Interviewer: The target is a Clostridium immunity protein 63 domain-containing protein: MNTIQELEAWLVKNCYSFQELTIGHHFAPEGIVIEEDGNRFNWCYSERGNKRILKSFDSEKELVDYAMDQLTADKWYKAHIIAFTFDEEKIKELEAYLSERKIGYERNDIPNYTKGRPAYRIFVFGCDIKKTEHLKARYMYA

The starting nanobody, numbered sequentially along its chain, is: QVQLQESGGGLVQPGGSLRLSCAASGTISRFGAMGWYRQAPGKERELVASIIGRDIIDYAESVEGRFTISRDNVKNTLYLQMNSLKPEDTAMYYCRDWLRDSWGQGTQVTVSS

Predicted complex (target, then binder):
Amino acid sequence: MNTIQELEAWLVKNCYSFQELTIGHHFAPEGIVIEEDGNRFNWCYSERGNKRILKSFDSEKELVDYAMDQLTADKWYKAHIIAFTFDEEKIKELEAYLSERKIGYERNDIPNYTKGRPAYRIFVFGCDIKKTEHLKARYMYA
Amino acid sequence: QVQLQESGGGLVQPGGSLRLSCAASGTISRFGAMGWYRQAPGKERELVASIIGRDIIDYAESVEGRFTISRDNVKNTLYLQMNSLKPEDTAMYYCRDWLRDSWGQGTQVTVSS
């Protein structure tokens, strides 16, 4: 893998969410930016209209290698949230549904999201989002 | 795995201030939920302050108005500014990343006259 275009295609194939990632034809208003700018190849962070170069490379391949290492080192870069609810019964319902169908998932609860009220969350990873995106209508804003 | 490393603890007199830092090795995402806990000898670990997403912040009643949580997304660093310190704030302070279920090693804060 040598080019930003090849990296973008790989991210699409592996079902990364482009909601915090700008690369090629994908744009996010905040998050990581992977870009060529003149003679430089940059890994940046953009937030509230401010872009900061975090790493800069002489070659496209060096940038792509760096980006692959960063994006694959932590599974949370390919995480998709499919449940966010204060309703413990709904989260148990979704767990049963996913377990019955042998779909991999992780609970990630926040015990004190607002004072004294836990928030229940479920994530899926990579292309399991294709099997589960329809579930968001019931479980995301409950 | 994101690794967490706390720093900034120490010995301080009542009424003093300290700033704790928690350096993370990975980028903090919009799903991120991080916080500061403390544990005094013989007590359970308790949540002191939390930050969820980019700006949803909550504090334990015992530290409200005295402690301020913040983070720098570019440096991947979580901070706890502790002012008006009291002897009862003496504890080991831990950084936690809920998203990655990670804890730091802790930094000791001791408030004594």
């Amino acid at each position: 893998m040598n080019t930003i275009q090849e990296l973008e295609a790989w991210l699409v194939k592996n079902c990364y969410s482009f909601q915090e990632l700008t690369i090629g034809h994908h744009f996010a208003p905040e998050g990581i930016v992977i870009e060529e700018d003149g003679n430089r190849f940059n890994w940046c962070y953009s937030e509230r209209g401010n872009k900061r170069i975090l790493k800069s490379f002489d070659s496209e391949k060096e940038l792509v290698d760096y980006a692959m290492d960063q994006l694959t080192a932590d599974k949370w870069y390919k995480a998709h949230i499919i449940a966010f609810t204060f309703d413990e019964e709904k989260i148990k319902e979704l767990e049963a549904y996913l377990s019955e169908r042998k779909i991999g998932y992780e609970r990630n609860d926040i015990p004190n999201y607002t004072k004294g009220r836990p928030a229940y969350r479920i994530f899926v990873f990579g292309c399991d989002i294709k099997k589960t995106e329809h579930l968001k209508a019931r479980y995301m804003y409950a | 795995q994101v690794q967490l490393q706390e720093s900034g603890g120490g010995l301080v007199q009542p009424g003093g201030s300290l700033r704790l830092s928690c350096a993370a090795s990975g980028t903090i995402s919009r799903f991120g939920a991080m916080g500061w806990y403390r544990q005094a000898p013989g007590k359970e670990r308790e949540l002191v302050a939390s930050i969820i997403g980019r700006d949803i912040i909550d504090y334990a009643e015992s530290v409200e108005g005295r402690f301020t949580i913040s983070r720098d997304n570019v440096k991947n660093t979580l901070y706890l500014q502790m002012n008006s310190l009291k002897p009862e704030d003496t504890a080991m302070y831990y950084c936690r990343d809920w998203l990655r279920d990670s804890w730091g090693q802790g930094t000791q804060v001791t408030v004594s006259s």

Designer: All structures and binding effects here are model predictions, so experiments might show something different.

Interviewer: The first design changes the binder by Phe31→Leu in CDR1 and Asp58→Ser in CDR2. What happens?

Designer: Phe31 rests against target Ile81 and Phe123, with a backbone hydrogen bond to Arg121, while Asp58 touches target Lys115. Predicted affinity is lower, so the start remains the running best. The model cannot place this variant reliably, which leaves the cause open.

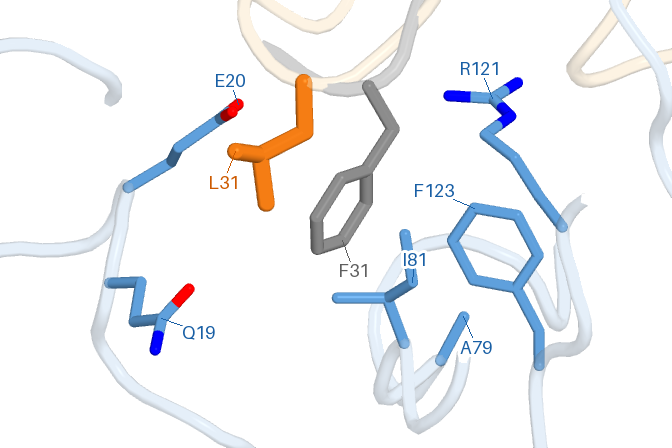
Phe31→Leu near target Ile81, Arg121 and Phe123, with the old side chain gray, the new one orange and target residues blue. Dashes in these pictures mark polar contacts in a single prediction; only those that persist from model to model count as bonds in the text.

Interviewer: What about Leu99→Ala and Arg100→His in CDR3?

Designer: Leu99 contacts target Trp76, Asn108 and Phe123; Arg100 touches target Trp76 and forms a salt bridge with Asp74. The design is predicted to bind worse. No clear binding geometry emerges, perhaps because alanine offers less nonpolar surface and histidine is mostly uncharged.

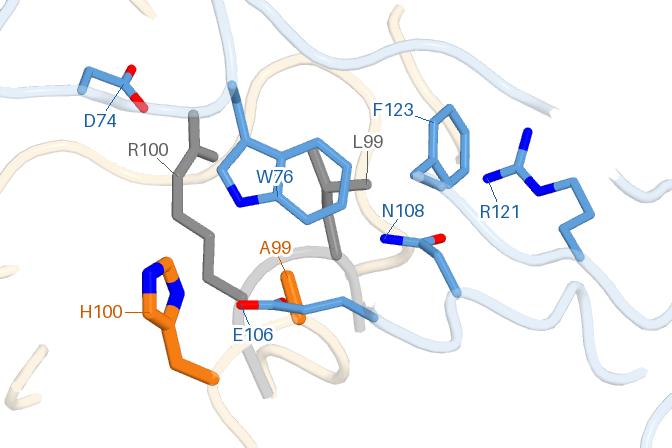
Leu99→Ala and Arg100→His near target Asp74, Trp76 and Phe123.

Interviewer: And Ser29→Phe in CDR1 with Asp101→Asn in CDR3?

Designer: Ser29 only grazes target Glu20, and Asp101 has no lasting contact. Predicted affinity is far higher, making this the running best. Phe29 lies against target Glu20, Trp76 and Tyr77, and binder Arg30 gains a salt bridge to target Glu30. Asn101 still has no steady partner, so aromatic packing is a plausible explanation, though the two changes are not separated.

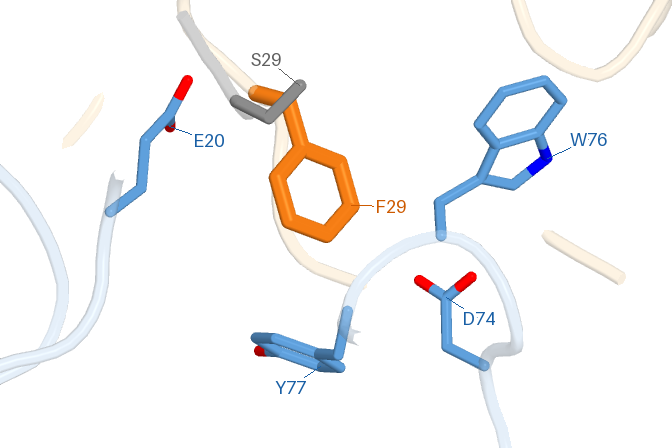
Ser29→Phe near target Glu20, Trp76 and Tyr77.

Interviewer: From there, what do Phe29→Pro and Arg30→Ser do?

Designer: Phe29 has that aromatic contact, and Arg30 engages target Glu20 and Glu30. The pair is predicted to diminish binding sharply, with no dependable placement. Losing both a ring and a positive charge may be responsible.

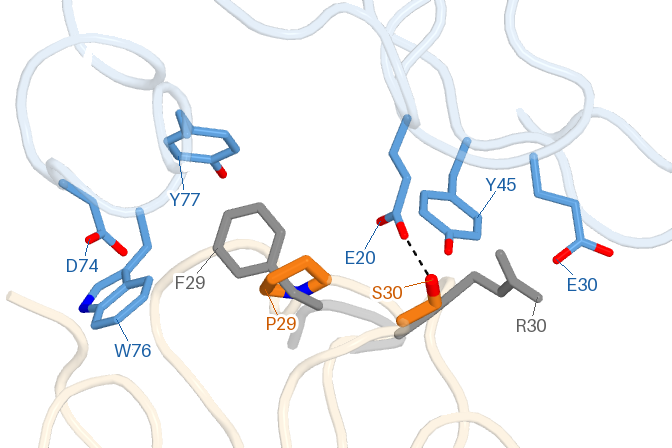
Phe29→Pro and Arg30→Ser near target Glu20, Glu30, Trp76 and Tyr77.

Interviewer: How about Phe31→Leu with Arg100→Asn?

Designer: Phe31 sits against target Glu20 and Phe123, and Arg100 pairs with target Asp74. This design comes out far behind in the prediction. Its position is uncertain, but leucine lacks the flat ring and asparagine cannot form the salt bridge, either of which could matter.

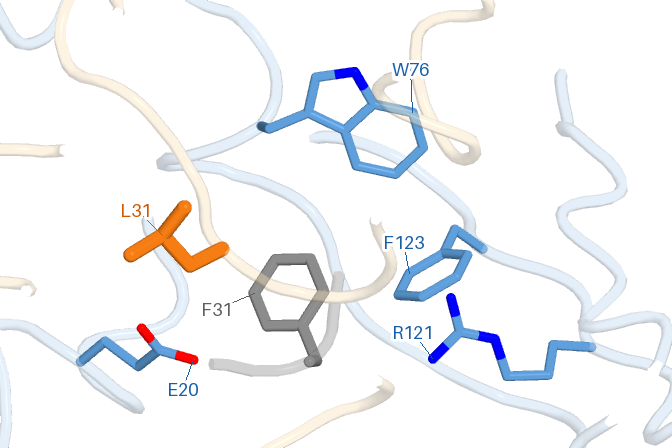
Phe31→Leu overlaid on the earlier pose, near target Glu20, Arg121 and Phe123.

Interviewer: And Thr27→Val in CDR1 with Arg54→Ala in CDR2?

Designer: Thr27 hydrogen-bonds to target Tyr77. Arg54 bridges to target Glu30 and Glu47, close to the like-charged Arg48. By the model, the variant is much less likely to bind. Both polar groups are gone, but without a trustworthy structure, neither loss can be blamed.

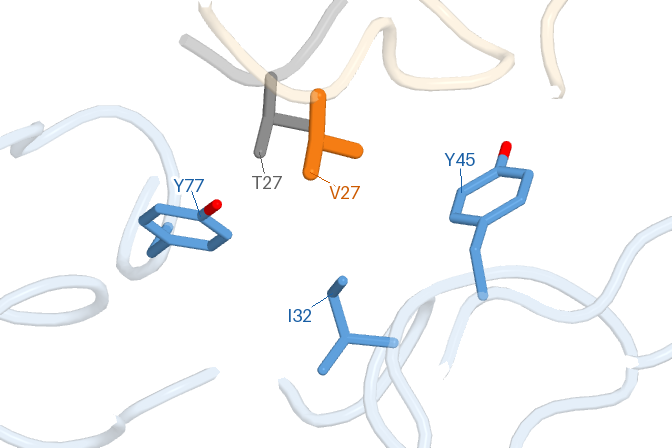
Thr27→Val near target Ile32, Tyr45 and Tyr77.

Interviewer: What follows from Phe29→Gly with Trp98→Phe in CDR3?

Designer: Phe29 covers target Trp76 and Tyr77; Trp98 leans on target Pro111 and makes a backbone hydrogen bond to Asn108. Predicted affinity is much lower, and the complex is poorly defined. Glycine may loosen CDR1 as well as removing its ring, while phenylalanine offers the proline less surface.

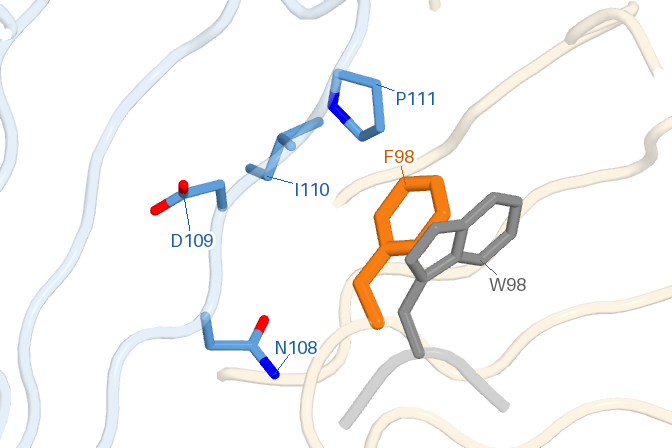
Trp98→Phe near target Asn108 and Pro111.

Interviewer: Suppose Phe31→Leu comes with Arg54→Glu?

Designer: Phe31 meets target Glu20, Arg121 and Phe123, and Arg54 pairs with target Glu30 and Glu47. The design is predicted to bind far worse, with no convincing arrangement. Those glutamates might repel Glu54, but every design containing Leu31 has lacked a clear placement.

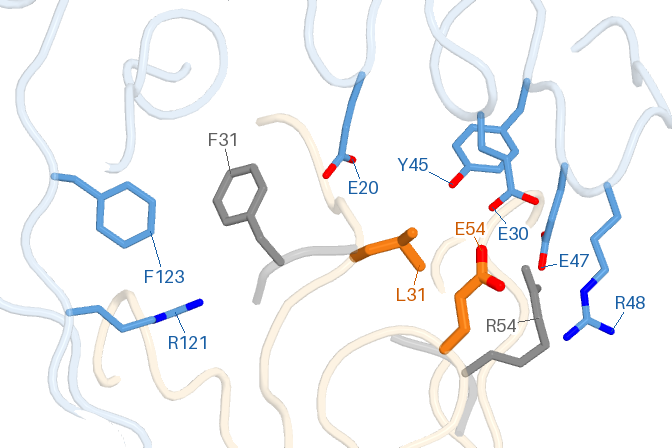
Phe31→Leu and Arg54→Glu overlaid on the earlier pose, near target Glu30, Glu47 and Phe123.

Interviewer: What about Thr27→Val with Leu99→Asn?

Designer: Thr27 bonds to target Tyr77, while Leu99 touches target Trp76 and has a backbone bond to Asn108. This comes out behind in the prediction. Val27 nestles against target Ile32 and Tyr77; Asn99 keeps leucine's partners and adds hydrogen bonds to target Trp76 and Arg121. The gains may not repay losing threonine's bond or stripping water from an amide.

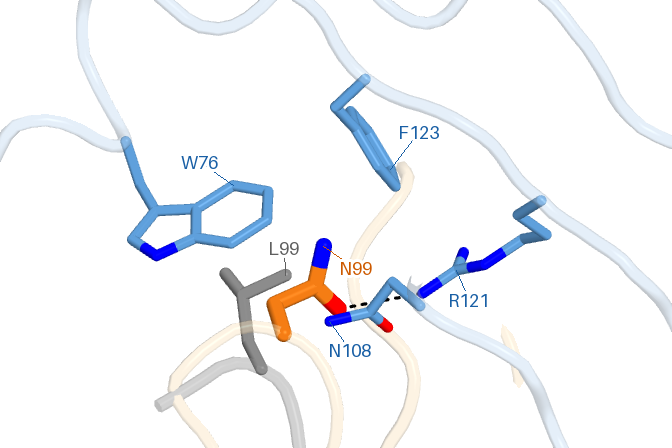
Leu99→Asn near target Trp76, Asn108 and Arg121.

Interviewer: And Trp98→Asp with Leu99→Ile?

Designer: The originals lie against target Pro111 and Trp76 respectively, both with backbone bonds to Asn108. The changes are predicted to diminish binding greatly. No reliable geometry results; aspartate probably suits the proline poorly, and isoleucine's branching might disturb the backbone pairing.

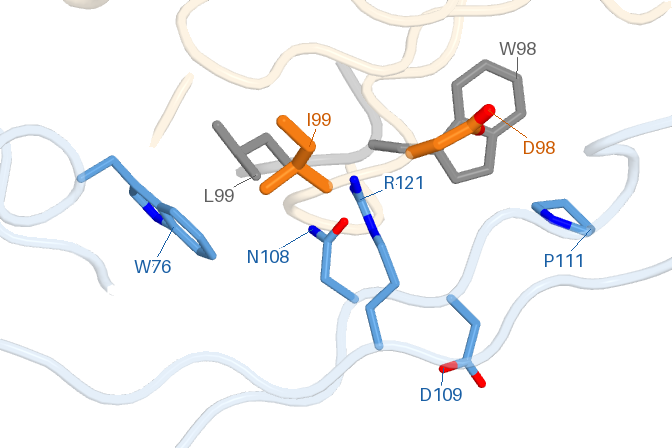
Trp98→Asp and Leu99→Ile near target Trp76, Asn108 and Pro111.

Interviewer: How do Arg54→Thr and Leu99→Asp fare?

Designer: Arg54 reaches target Glu30 and Glu47, and Leu99 rests on target Trp76. Predicted affinity is far lower, and the binder's position is unresolved. A carboxylate against tryptophan could be costly, although the change at 54 may contribute.

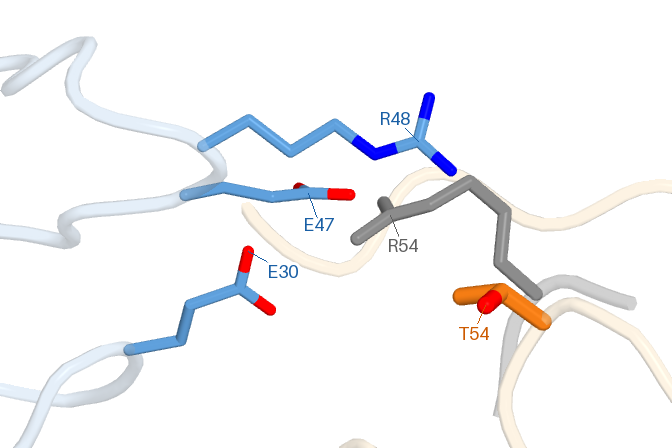
Arg54→Thr overlaid on the earlier pose, near target Glu30, Glu47 and Arg48.

Interviewer: What about Ile52→Ala and Asp58→Asn, both in CDR2?

Designer: Ile52 touches target Ile110 and Tyr113, and Asp58 hydrogen-bonds to Asn112 in the same target loop. The pair is predicted to boost binding and joins the running best. Ala52 keeps the Ile110 contact, while Asn58 bonds to the backbone of target Asn112 and Tyr113. Binder Arg54 loses its bridge to target Glu47. Unlike aspartate, an amide can both donate and accept hydrogen bonds, which may suit this loop, though alanine's share is unknown.

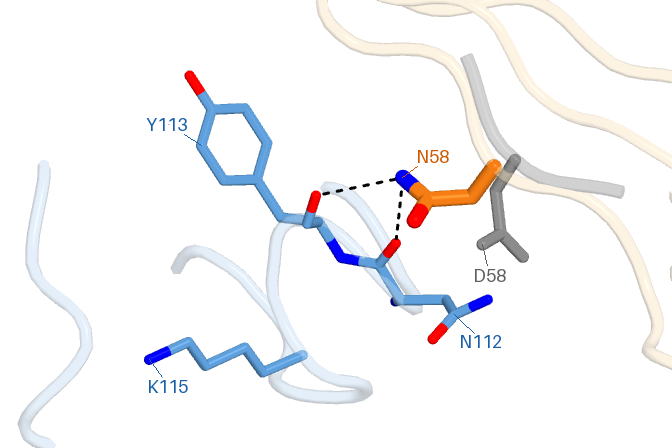
Asp58→Asn near target Asn112, Tyr113 and Lys115.

Interviewer: On that background, what do Leu99→Lys and Arg100→Met do?

Designer: Leu99 still contacts target Trp76 and Asn108, and Arg100 target Asp74. The design is less likely to bind, by the model. The binder shifts: Lys99 just brushes target Glu106, Met100 finds no stable partner, and CDR1 loses contacts with target Tyr77. The original pair may help position the other loops.

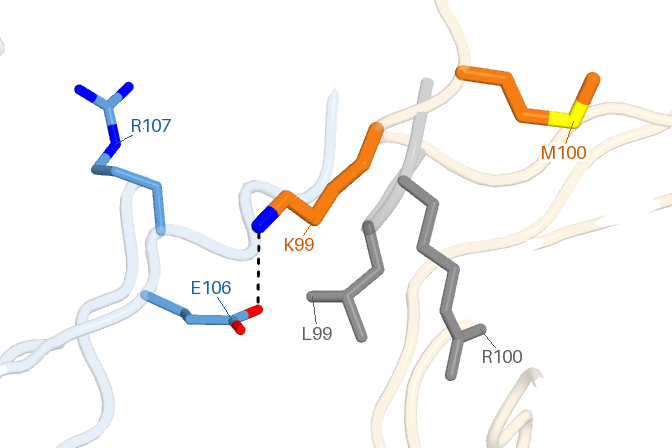
Leu99→Lys and Arg100→Met near target Glu106 and Arg107, with the old binder overlaid on the new pose.

Interviewer: And Arg30→Pro with Phe31→Val?

Designer: Arg30 has a salt bridge to target Glu30 and a backbone bond to Glu20; Phe31 fits against target Glu20, Trp76 and Phe123. Predicted affinity is lower. Pro30 merely touches Glu20, while Val31 retains the backbone bonds but packs only against Phe123. The missing charge and reduced packing may both count.

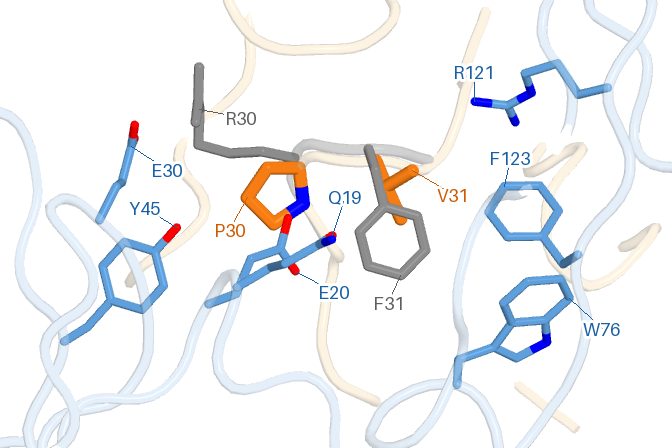
Arg30→Pro and Phe31→Val near target Glu20, Glu30, Trp76 and Phe123.

Interviewer: What happens with Phe31→Tyr and Arg100→Leu?

Designer: Phe31 occupies that same site, and Arg100 pairs with target Asp74. This variant is predicted to bind worse. The binder moves, with Tyr31 leaving target Trp76 and Phe123, and Leu100 making no steady contact. The added hydroxyl may fit poorly, or the lost salt bridge may let the binder slide.

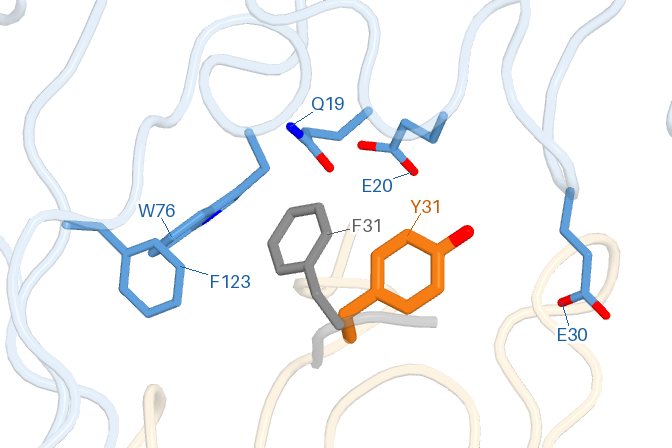
Phe31→Tyr near target Glu20, Trp76 and Phe123.

Interviewer: How about Phe29→Ser with Arg100→Tyr?

Designer: Phe29 spans target Glu20, Asp74, Trp76 and Tyr77, and Arg100 bridges to Asp74. The design comes out behind in the prediction. Ser29 has no persistent contact, while Tyr100 hydrogen-bonds to target Asp74 and touches Trp76. That apparently cannot replace the ring at 29 and the salt bridge together.

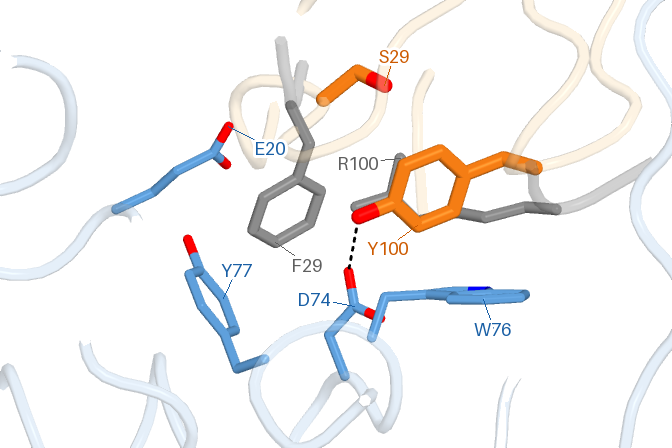
Phe29→Ser and Arg100→Tyr near target Asp74, Trp76 and Tyr77.

Interviewer: And Arg54→Gln with Ile56→Leu in CDR2?

Designer: Arg54 pairs with target Glu30 but sits near Arg48, and Ile56 touches target Tyr113. Predicted affinity is essentially unchanged, so the running best stays. Leu56 keeps the tyrosine contact, while Gln54 hardly reaches Glu30. Relief from charge repulsion may offset the lost salt bridge.

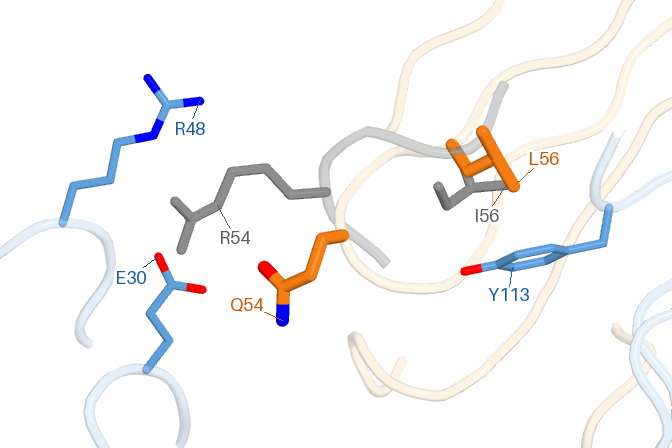
Arg54→Gln and Ile56→Leu near target Glu30, Arg48 and Tyr113.

Interviewer: What about Gly53→Ser with Arg54→Lys in the same loop?

Designer: Gly53 has no regular contact, and Arg54 lies by target Glu30 and Arg48. This design is predicted to bind better and becomes the running best. Ser53 hydrogen-bonds to target Tyr113, which binder Ala52 now touches too, while Lys54 has no steady partner. A closer fit to that target loop may explain the gain, though neither change is isolated.

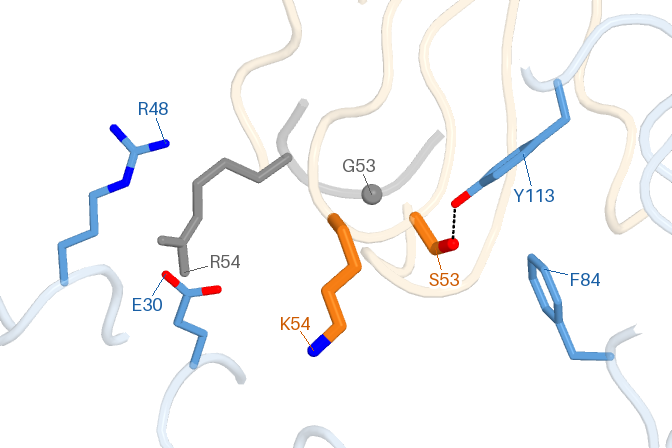
Gly53→Ser and Arg54→Lys near target Glu30, Arg48 and Tyr113.

Interviewer: Which design is best overall?

Designer: That one, carrying Ser29→Phe, Ile52→Ala, Gly53→Ser, Arg54→Lys, Asp58→Asn and Asp101→Asn. It comes out far ahead of the start in the prediction, with moderate confidence in its interface. Its sequence is: QVQLQESGGGLVQPGGSLRLSCAASGTIFRFGAMGWYRQAPGKERELVASIASKDIINYAESVEGRFTISRDNVKNTLYLQMNSLKPEDTAMYYCRDWLRNSWGQGTQVTVSS

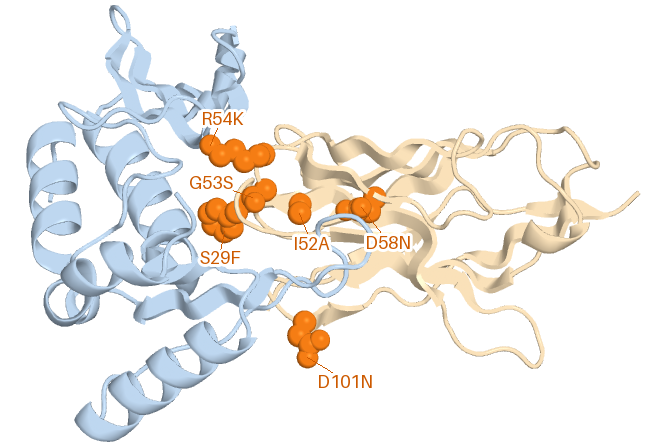
The whole final complex, with the target pale blue, the binder pale orange and side chains that differ from the start as orange spheres.

Interviewer: So what does this target want from a binder?

Designer: Because the changes come in pairs, single-position preferences are inferences. In CDR1, the predictions favor Phe29 against target Trp76 and Tyr77, Phe31 against target Phe123, and positive Arg30 among the target's glutamates. In CDR3, they favor aromatic Trp98 on target Pro111, nonpolar Leu99 on target Trp76, and Arg100 paired with target Asp74. In CDR2, they favor small Ala52 with hydrogen-bonding Ser53 and Asn58 along the target's Ile110 to Tyr113 loop.

Binder position 54 accepts glutamine or lysine in the later designs, so its salt bridge seems dispensable there. The predictions argue against replacing either CDR1 phenylalanine, removing the charges at 30 or 100, or putting acidic side chains at 54, 98 or 99.